User: The target is a NUDIX domain-containing protein: MYKNYRKGIFCVVYYRKEFLLLHRKLHWKGWEFPKGGIKRGESKEKAALREVKEETGLDVLKLRKFPVKGRFTYDKRTQASRKARGATYVLFSALVEKNKVRLCRKEHDGFRWCSAEEALGLLTWPNQRHCLEIVAKSLGIRK
The starting antibody Fv is: VH: EVKLVESGPELKKPGETVKISCKASGFTSKIYRLNWVKQAPGKGLKWMGWIFTGDGQTTYADDFKGRFAFSLETSASTAYLQINNLKNEDTATYFCARLANGLYDKDYWGQGTTLTVSS VL: DIVMTQAPATLSVTPGDRVSLSCRASQSIDSFVYWYQQKSHESPRLLLKYASTLDSGIPSRFSGSGSGSDFTLTINSVEPEDVGMYYCQNAYTIPLTFGGGTKLEIK

A model of the two together, with the target as the first chain:
Amino acid sequence: MYKNYRKGIFCVVYYRKEFLLLHRKLHWKGWEFPKGGIKRGESKEKAALREVKEETGLDVLKLRKFPVKGRFTYDKRTQASRKARGATYVLFSALVEKNKVRLCRKEHDGFRWCSAEEALGLLTWPNQRHCLEIVAKSLGIRK
Amino acid sequence: EVKLVESGPELKKPGETVKISCKASGFTSKIYRLNWVKQAPGKGLKWMGWIFTGDGQTTYADDFKGRFAFSLETSASTAYLQINNLKNEDTATYFCARLANGLYDKDYWGQGTTLTVSS
Amino acid sequence: DIVMTQAPATLSVTPGDRVSLSCRASQSIDSFVYWYQQKSHESPRLLLKYASTLDSGIPSRFSGSGSGSDFTLTINSVEPEDVGMYYCQNAYTIPLTFGGGTKLEIK
């Protein structure tokens, strides 16, 4: 029914060699890193900073954009809610301090700081595993 | 050495139950999805589903909802595939596998368990 | 469910030939396709990840291409040891469906 894709971002949040994953409970259950839509008039960078702050409460020290983009199809419930077939994304990494995480409890019910290998095992979606690997390689971790 | 070792061959009759084991060893992370794959004689590979070792959550392909059950014994690093009310069509080799999670990840496959169901 | 269609079903070749195996997805899966080789009586062996990235230890005569819904595995110069079945797999979303396979054999 819907043919359009929402513009969005994926943001791999990290501190040293650890990655912050969020446990999602809204619409589906599983592990993801912060992601979200770009608002009208908002730059991709501003959207990444906003989503990290909204979803984790953390302040970004260094934001890096990767030459990686993609898209994914929403499930039917989400398509109806968002009035879109899916979303496109641009990949960022966000260096933070390992401060107290304040979750947006509407969407997420937990979080975990993970090694790269742990994060790959936890992440639900293949596109996010792919994105995590790209960021981890750029940081010299390799996994 | 990282490996998955499956239980030995099974010979069963229709209506019986079988439980195939898959023991994992050498993995540095205990958090992964353990997949089950069916291959009937002379046929291709068919993904059956997985069990997530993180919380035990199972996912089944539609054709395997019902008589098939995945489970874990985490203390023994062992996964199980149970097939109830066996049918002749269940005759196949069953593989357990930790599939690759990306560009720099390796896959790991068990050696396969041959199940023969005949009267 | 995403259907993965492989062609041809069987490919008979002479050692040294350059061959191409086709895999088509019923919808776009970006580049989330894996390729496997399975020799007789063995477990599958991963060849390619993310459409075109060789797995560690796979000979460089194997290569992959494509994105979206059309994917190709190429063997630049077939060797006798390449005989076996070749499967593509949807790695985009569950169910992680396999293609029907292509049998590679030597004339």
């Amino acid at each position: 029914m819907y043919k359009n894709y929402r513009k969005g971002i994926f943001c791999v949040v990290y501190y040293r060699k650890e990655f912050l994953l969020l446990h999602r409970k809204l619409h589906w259950k599983g592990w993801e890193f912060p992601k979200g839509g770009i608002k009208r008039g908002e730059s991709k960078e501003k959207a990444a900073l906003r989503e990290v702050k909204e979803e984790t409460g953390l302040d970004v020290l260094k934001l890096r954009k990767f030459p990686v983009k993609g898209r994914f199809t929403y499930d039917k419930r989400t398509q109806a809610s968002r009035k879109a077939r899916g979303a496109t994304y641009v990949l960022f990494s966000a260096l933070v301090e390992k401060n107290k995480v304040r979750l947006c409890r509407k969407e997420h019910d937990g979080f975990r700081w993970c090694s790269a290998e742990e994060a790959l095992g936890l992440l639900t979606w293949p596109n996010q595993r792919h994105c995590l690997e790209i960021v981890a390689k750029s940081l010299g971790i390799r996994k | 050495e990282v490996k998955l070792v499956e239980s030995g061959p099974e010979l069963k009759k229709p209506g019986e139950t079988v439980k195939i084991s898959c023991k994992a060893s050498g993995f540095t992370s205990k958090i992964y999805r353990l997949n089950w794959v069916k291959q009937a004689p002379g046929k291709g590979l068919k993904w059956m589903g997985w069990i997530f070792t993180g919380d035990g959550q199972t996912t089944y392909a539609d054709d395997f909802k019902g008589r098939f059950a995945f489970s874990l014994e985490t203390s023994a690093s062992t996964a199980y595939l149970q097939i109830n009310n066996l049918k002749n069509e269940d005759t196949a080799t069953y593989f357990c596998a930790r599939l690759a999670n990306g560009l720099y990840d390796k896959d790991y496959w068990g050696q396969g368990t041959t199940l023969t169901v005949s009267s | 469910d995403i259907v993965m269609t492989q062609a041809p079903a069987t490919l008979s070749v002479t050692p040294g030939d350059r061959v191409s195996l086709s895999c088509r997805a019923s919808q776009s899966i970006d580049s989330f396709v894996y390729w496997y080789q399975q020799k007789s009586h063995e477990s599958p062996r991963l060849l390619l990840k993310y459409a075109s990235t060789l797995d560690s230890g796979i000979p460089s005569r194997f290569s992959g291409s494509g994105s979206g819904s059309d994917f190709t595995l190429t063997i630049n110069s077939v060797e006798p040891e390449d005989v076996g079945m070749y499967y593509c797999q949807n790695a985009y979303t569950i169910p992680l469906t396999f293609g029907g396979g292509t049998k590679l054999e030597i004339k």
Where do they meet?

Expert: Mainly along the target's helices spanning Ala116 to Ala136 and the loop between them. The structures and outcomes here come from a model, so they are plausible but untested. Binder residues carry HC (heavy chain) or LC (light chain), numbered sequentially along each; unlabelled residues are the target's.

User: Does HC N101Q with HC Y104W help or hurt?

Expert: It helps predicted binding, and the pair becomes the incumbent. HC Asn101 rests against Arg129, which glutamine only grazes. HC Tyr104 hydrogen-bonds to Lys137; tryptophan loses that but keeps the backbone bond to Glu133 and spreads across Ala116, Leu120, Ala136 and Arg142. The larger ring plausibly suits this partly nonpolar patch, though neither mutation is tested alone.

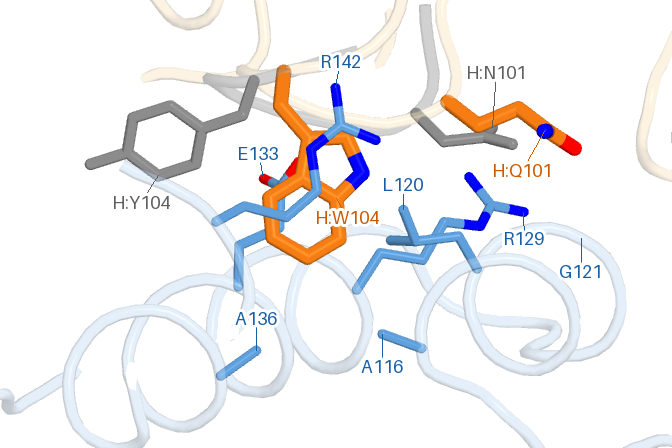
HC Y104W and N101Q near Leu120, Arg129 and Glu133, with old side chains gray, new ones orange and target residues blue. Here and below, any dashes link polar atoms that lie close in one sampled model; the description keeps to bonds found in a majority of the models.

User: My colleague thinks HC R33H binds more poorly than the incumbent. Is that true?

Expert: Yes, predicted binding is far weaker. HC Arg33, in CDR-H1, hydrogen-bonds to the backbone of Gly121 despite the like charge of Arg129 nearby. Histidine bonds to Arg129 instead, and HC Ile31 loses Gly121. Arginine's reach to the backbone apparently outweighs any repulsion.

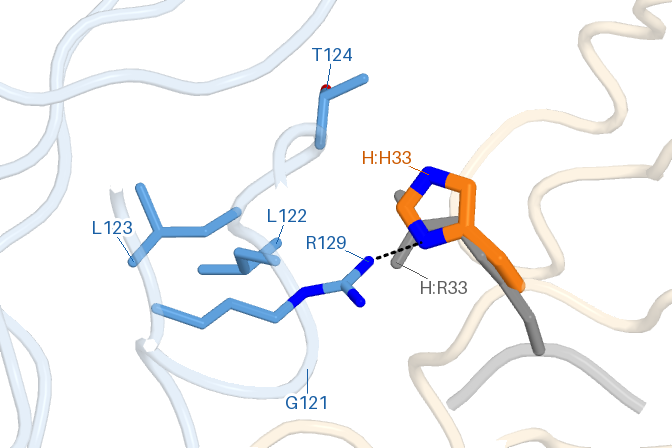
HC R33H near Gly121, Leu123 and Arg129.

User: Would you keep LC I94P or drop it?

Expert: Keep it; predicted binding improves, making this the incumbent. Neither residue steadily touches the target, so contacts don't explain the gain. Proline may stiffen CDR-L3.

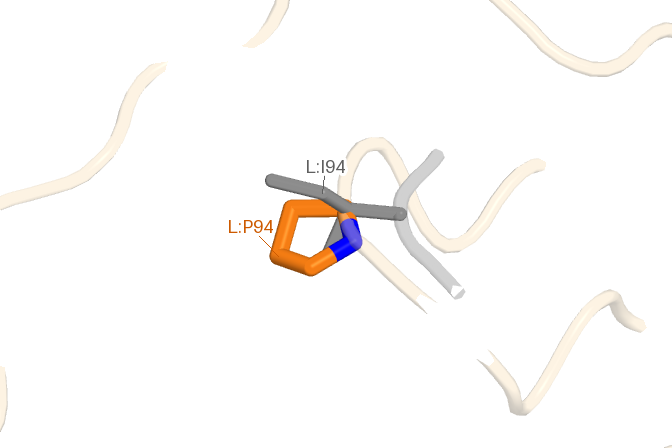
LC I94P, with no target residue close enough to draw.

User: Does HC R33H with LC D30G help or hurt?

Expert: It hurts badly in the prediction, and the complex cannot be placed reliably. The incumbent's HC Arg33 bonds to the Gly121 and Leu123 backbone, while LC Asp30 merely brushes Arg71. Losing arginine is the likelier cause.

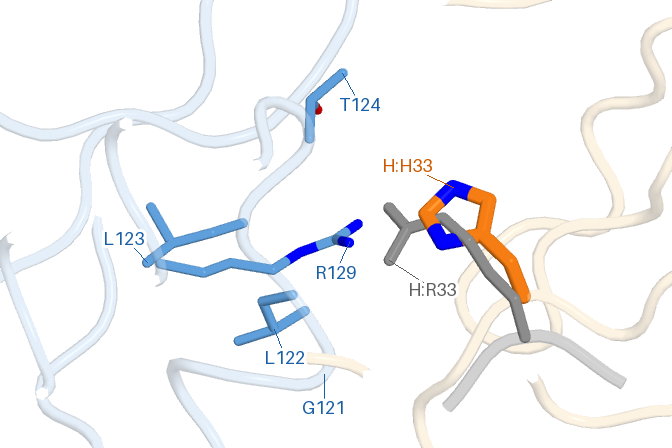
HC R33H beside Gly121, Leu123 and Arg129.

User: Is my colleague right that HC R33H alone weakens this incumbent?

Expert: Yes, modelled binding falls sharply. Histidine only skims Gly121, Leu123 and Arg129, seemingly too short to replace arginine's backbone bonds.

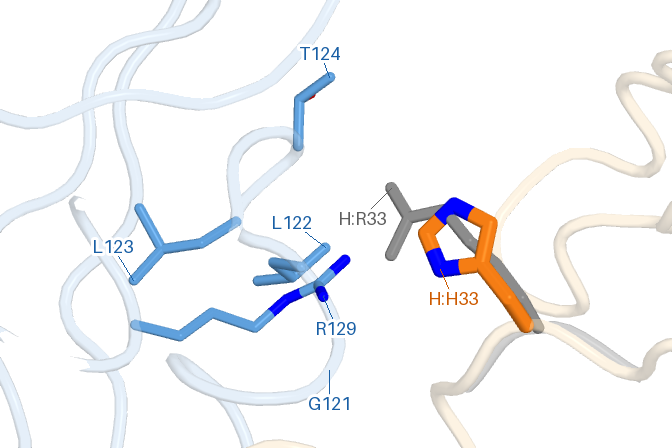
HC R33H with Gly121, Leu123 and Arg129.

User: Keep or drop HC Q101R?

Expert: Either way; predicted binding hardly shifts, so the incumbent stays. Glutamine's faint contacts give way to a salt bridge with Glu117 and packing against Leu120. However, HC Arg33 loses its Leu123 bond and HC Trp104 loses Arg142, perhaps cancelling the gain.

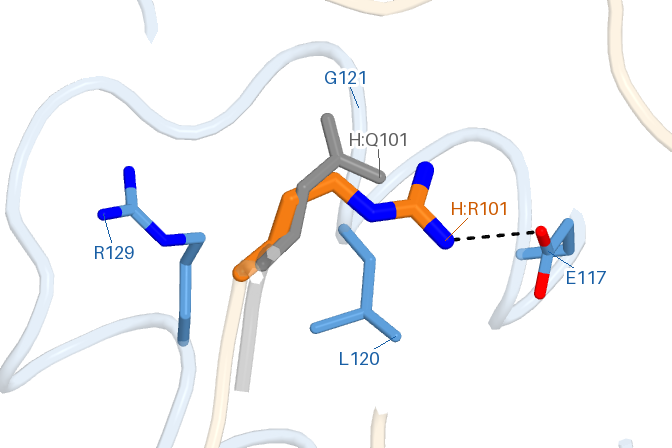
HC Q101R among Glu117, Leu120 and Arg129.

User: Does LC A91V help or hurt?

Expert: Neither, by prediction. Both small side chains in CDR-L3 just graze Pro126. Elsewhere, HC Arg98 gains a salt bridge with Glu117 and HC Trp104 loses Arg142, without net benefit.

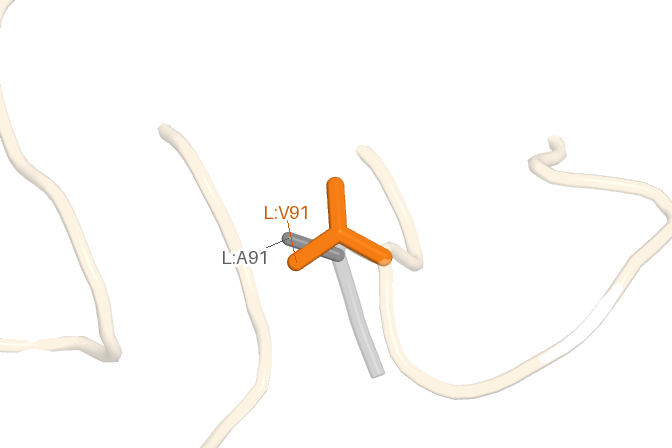
LC A91V, with no target residue near enough to show.

User: My colleague expects poorer binding from HC S29N with HC R33H. Do you agree?

Expert: Yes, it is predicted to be much poorer. Asparagine keeps serine's contact with Glu117 and adds a hydrogen bond to its backbone, but histidine again lacks arginine's bonds to Gly121 and Leu123. The new bond apparently cannot compensate.

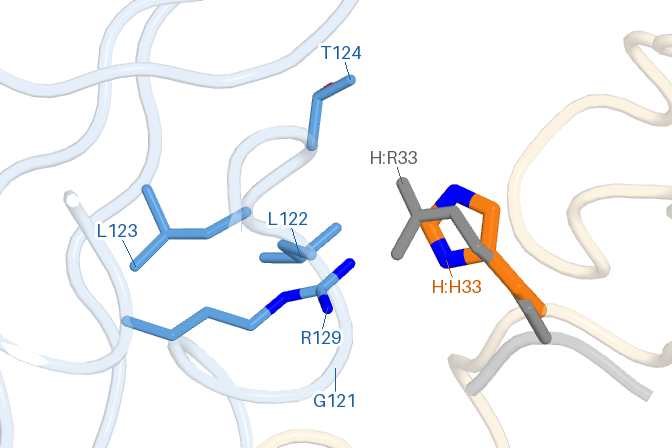
HC R33H close to Gly121, Leu123 and Arg129.

User: Would you keep HC T28K with HC L103E?

Expert: Either way; computed binding is comparable, and the incumbent stands. Lysine lies against Glu117 but loses threonine's hydrogen bond. Glutamate brings a like charge near Glu133 yet retains leucine's bond to it, which uses the binder's backbone and so may tolerate different side chains.

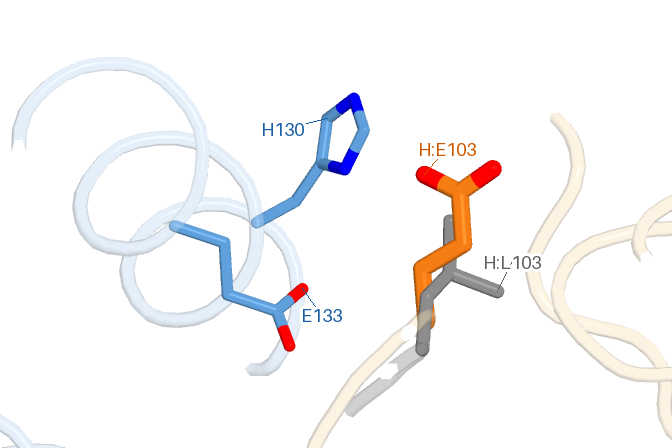
HC L103E near His130 and Glu133.

User: Does LC D30G alone help or hurt?

Expert: Neither; predicted binding holds level. Glycine gives up only aspartate's glancing contact with Arg71, which supports blaming HC R33H for their earlier joint loss.

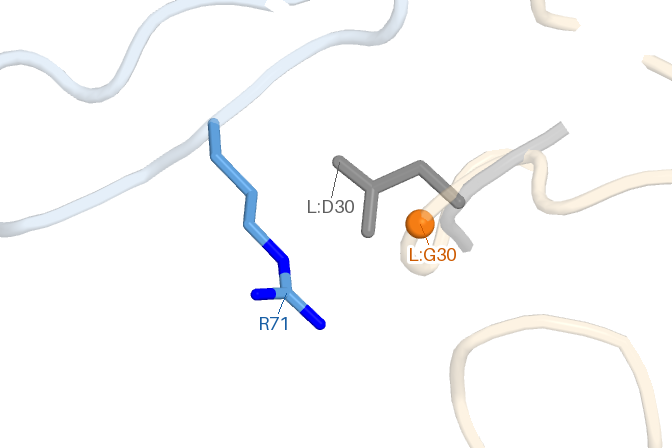
LC D30G near Arg71.

User: Does HC G102D with LC F32Y bind more poorly, as my colleague suspects?

Expert: Yes, far more poorly in the model, which finds no dependable arrangement. HC Gly102 sits beside Glu133, which could repel aspartate. LC Phe32 lies against Pro126 and Asn127, where an added hydroxyl might not fit. Either could be responsible.

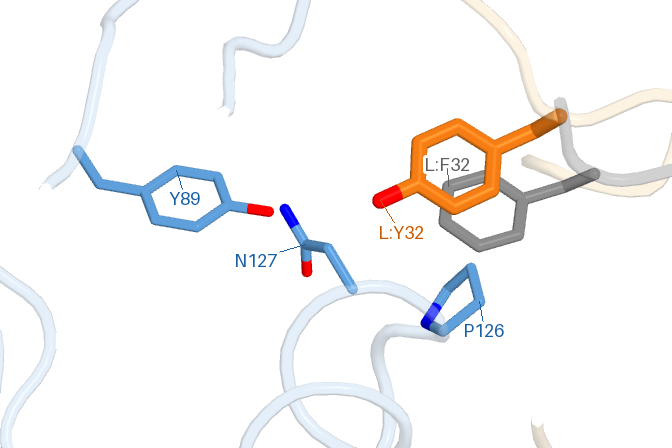
LC F32Y near Tyr89, Pro126 and Asn127.

User: Keep or drop HC R33E with LC D30E?

Expert: Drop it; predicted binding suffers greatly, and the placement is uncertain. Glutamate might seem a match for Arg129, but it cannot donate arginine's hydrogen bonds to backbone carbonyls. That probably matters more than lengthening LC Asp30, marginal beside Arg71.

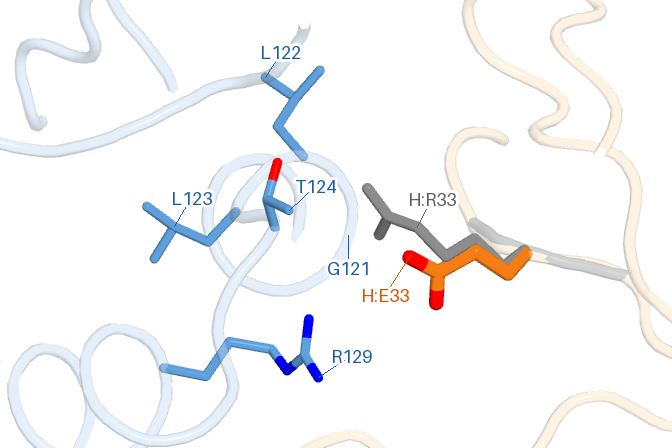
HC R33E, laid onto the earlier design's pose, near Gly121, Leu123 and Arg129.

User: Does HC S29N with HC I31P help or hurt?

Expert: It hurts predicted binding. Asparagine loses serine's contact with Glu117, and proline keeps isoleucine's contact with Leu122 but not Gly121. HC Lys30 now meets Glu117 and Glu118. Proline may reshape CDR-H1, though its effect isn't isolated.

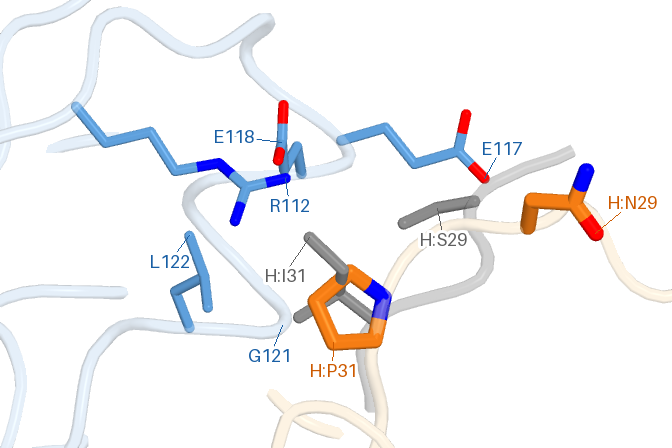
HC I31P and S29N near Glu117, Gly121 and Leu122.

User: My colleague says HC R33T with HC D105K binds more poorly. Is that so?

Expert: Yes, predicted binding drops steeply, with no trustworthy fit. Threonine is probably too short for arginine's backbone bonds. HC Asp105 has only fleeting contact with Glu133, and lysine's share of the loss is unknown.

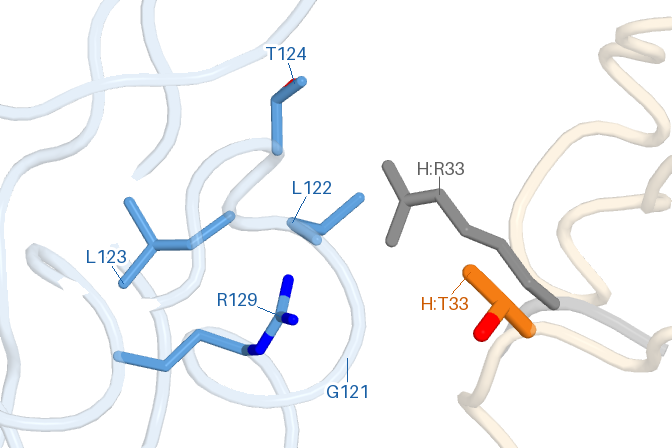
HC R33T near Gly121, Leu123 and Arg129.

User: Would you keep HC G102H or drop it?

Expert: Drop it; modelled binding suffers. Glycine scarcely meets Glu133, whereas histidine hydrogen-bonds to it and presses against Leu120. These added contacts don't explain the loss; CDR-H3 may need glycine's small size or flexibility.

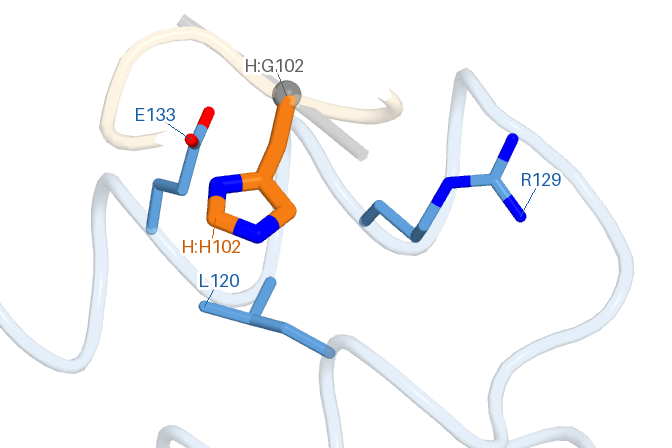
HC G102H among Leu120, Arg129 and Glu133.

User: Which design is best overall?

Expert: The one carrying HC N101Q, HC Y104W and LC I94P. It is predicted to bind far better than the start, with moderate confidence in its interface: VH: EVKLVESGPELKKPGETVKISCKASGFTSKIYRLNWVKQAPGKGLKWMGWIFTGDGQTTYADDFKGRFAFSLETSASTAYLQINNLKNEDTATYFCARLAQGLWDKDYWGQGTTLTVSS VL: DIVMTQAPATLSVTPGDRVSLSCRASQSIDSFVYWYQQKSHESPRLLLKYASTLDSGIPSRFSGSGSGSDFTLTINSVEPEDVGMYYCQNAYTPPLTFGGGTKLEIK

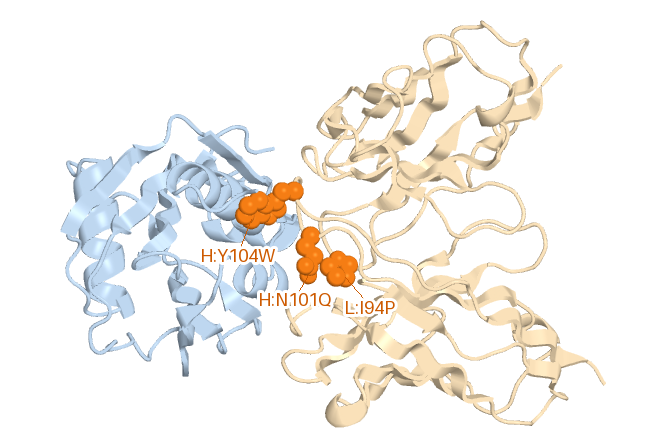
The final complex, target pale blue and binder pale orange, with changed side chains as orange spheres.

User: What does this target want from a binder?

Expert: The predictions favor arginine at HC 33, a long hydrogen-bond donor reaching the Gly121 and Leu123 backbone. They favor tryptophan at HC 104, covering Glu133, Ala136, Ile141 and Arg142, alongside glutamine at HC 101, and proline at LC 94, away from the target. The backbone of HC 103 and 104 bonds to Glu133.

Around these, small polar HC Thr28 and HC Ser29 meet Glu117, and hydrophobic HC Ile31 and HC Phe52 cover Leu122. Aromatic LC Phe32 lies against Pro126 and Asn127, and LC Tyr50 against His130. HC 28, 101 and 103 and LC 30 and 91 tolerate the later substitutions tried without predicted gain.

Avoid replacing HC Arg33 or HC Gly102, and treat HC I31P and LC F32Y with caution, since each appears only in a losing pair.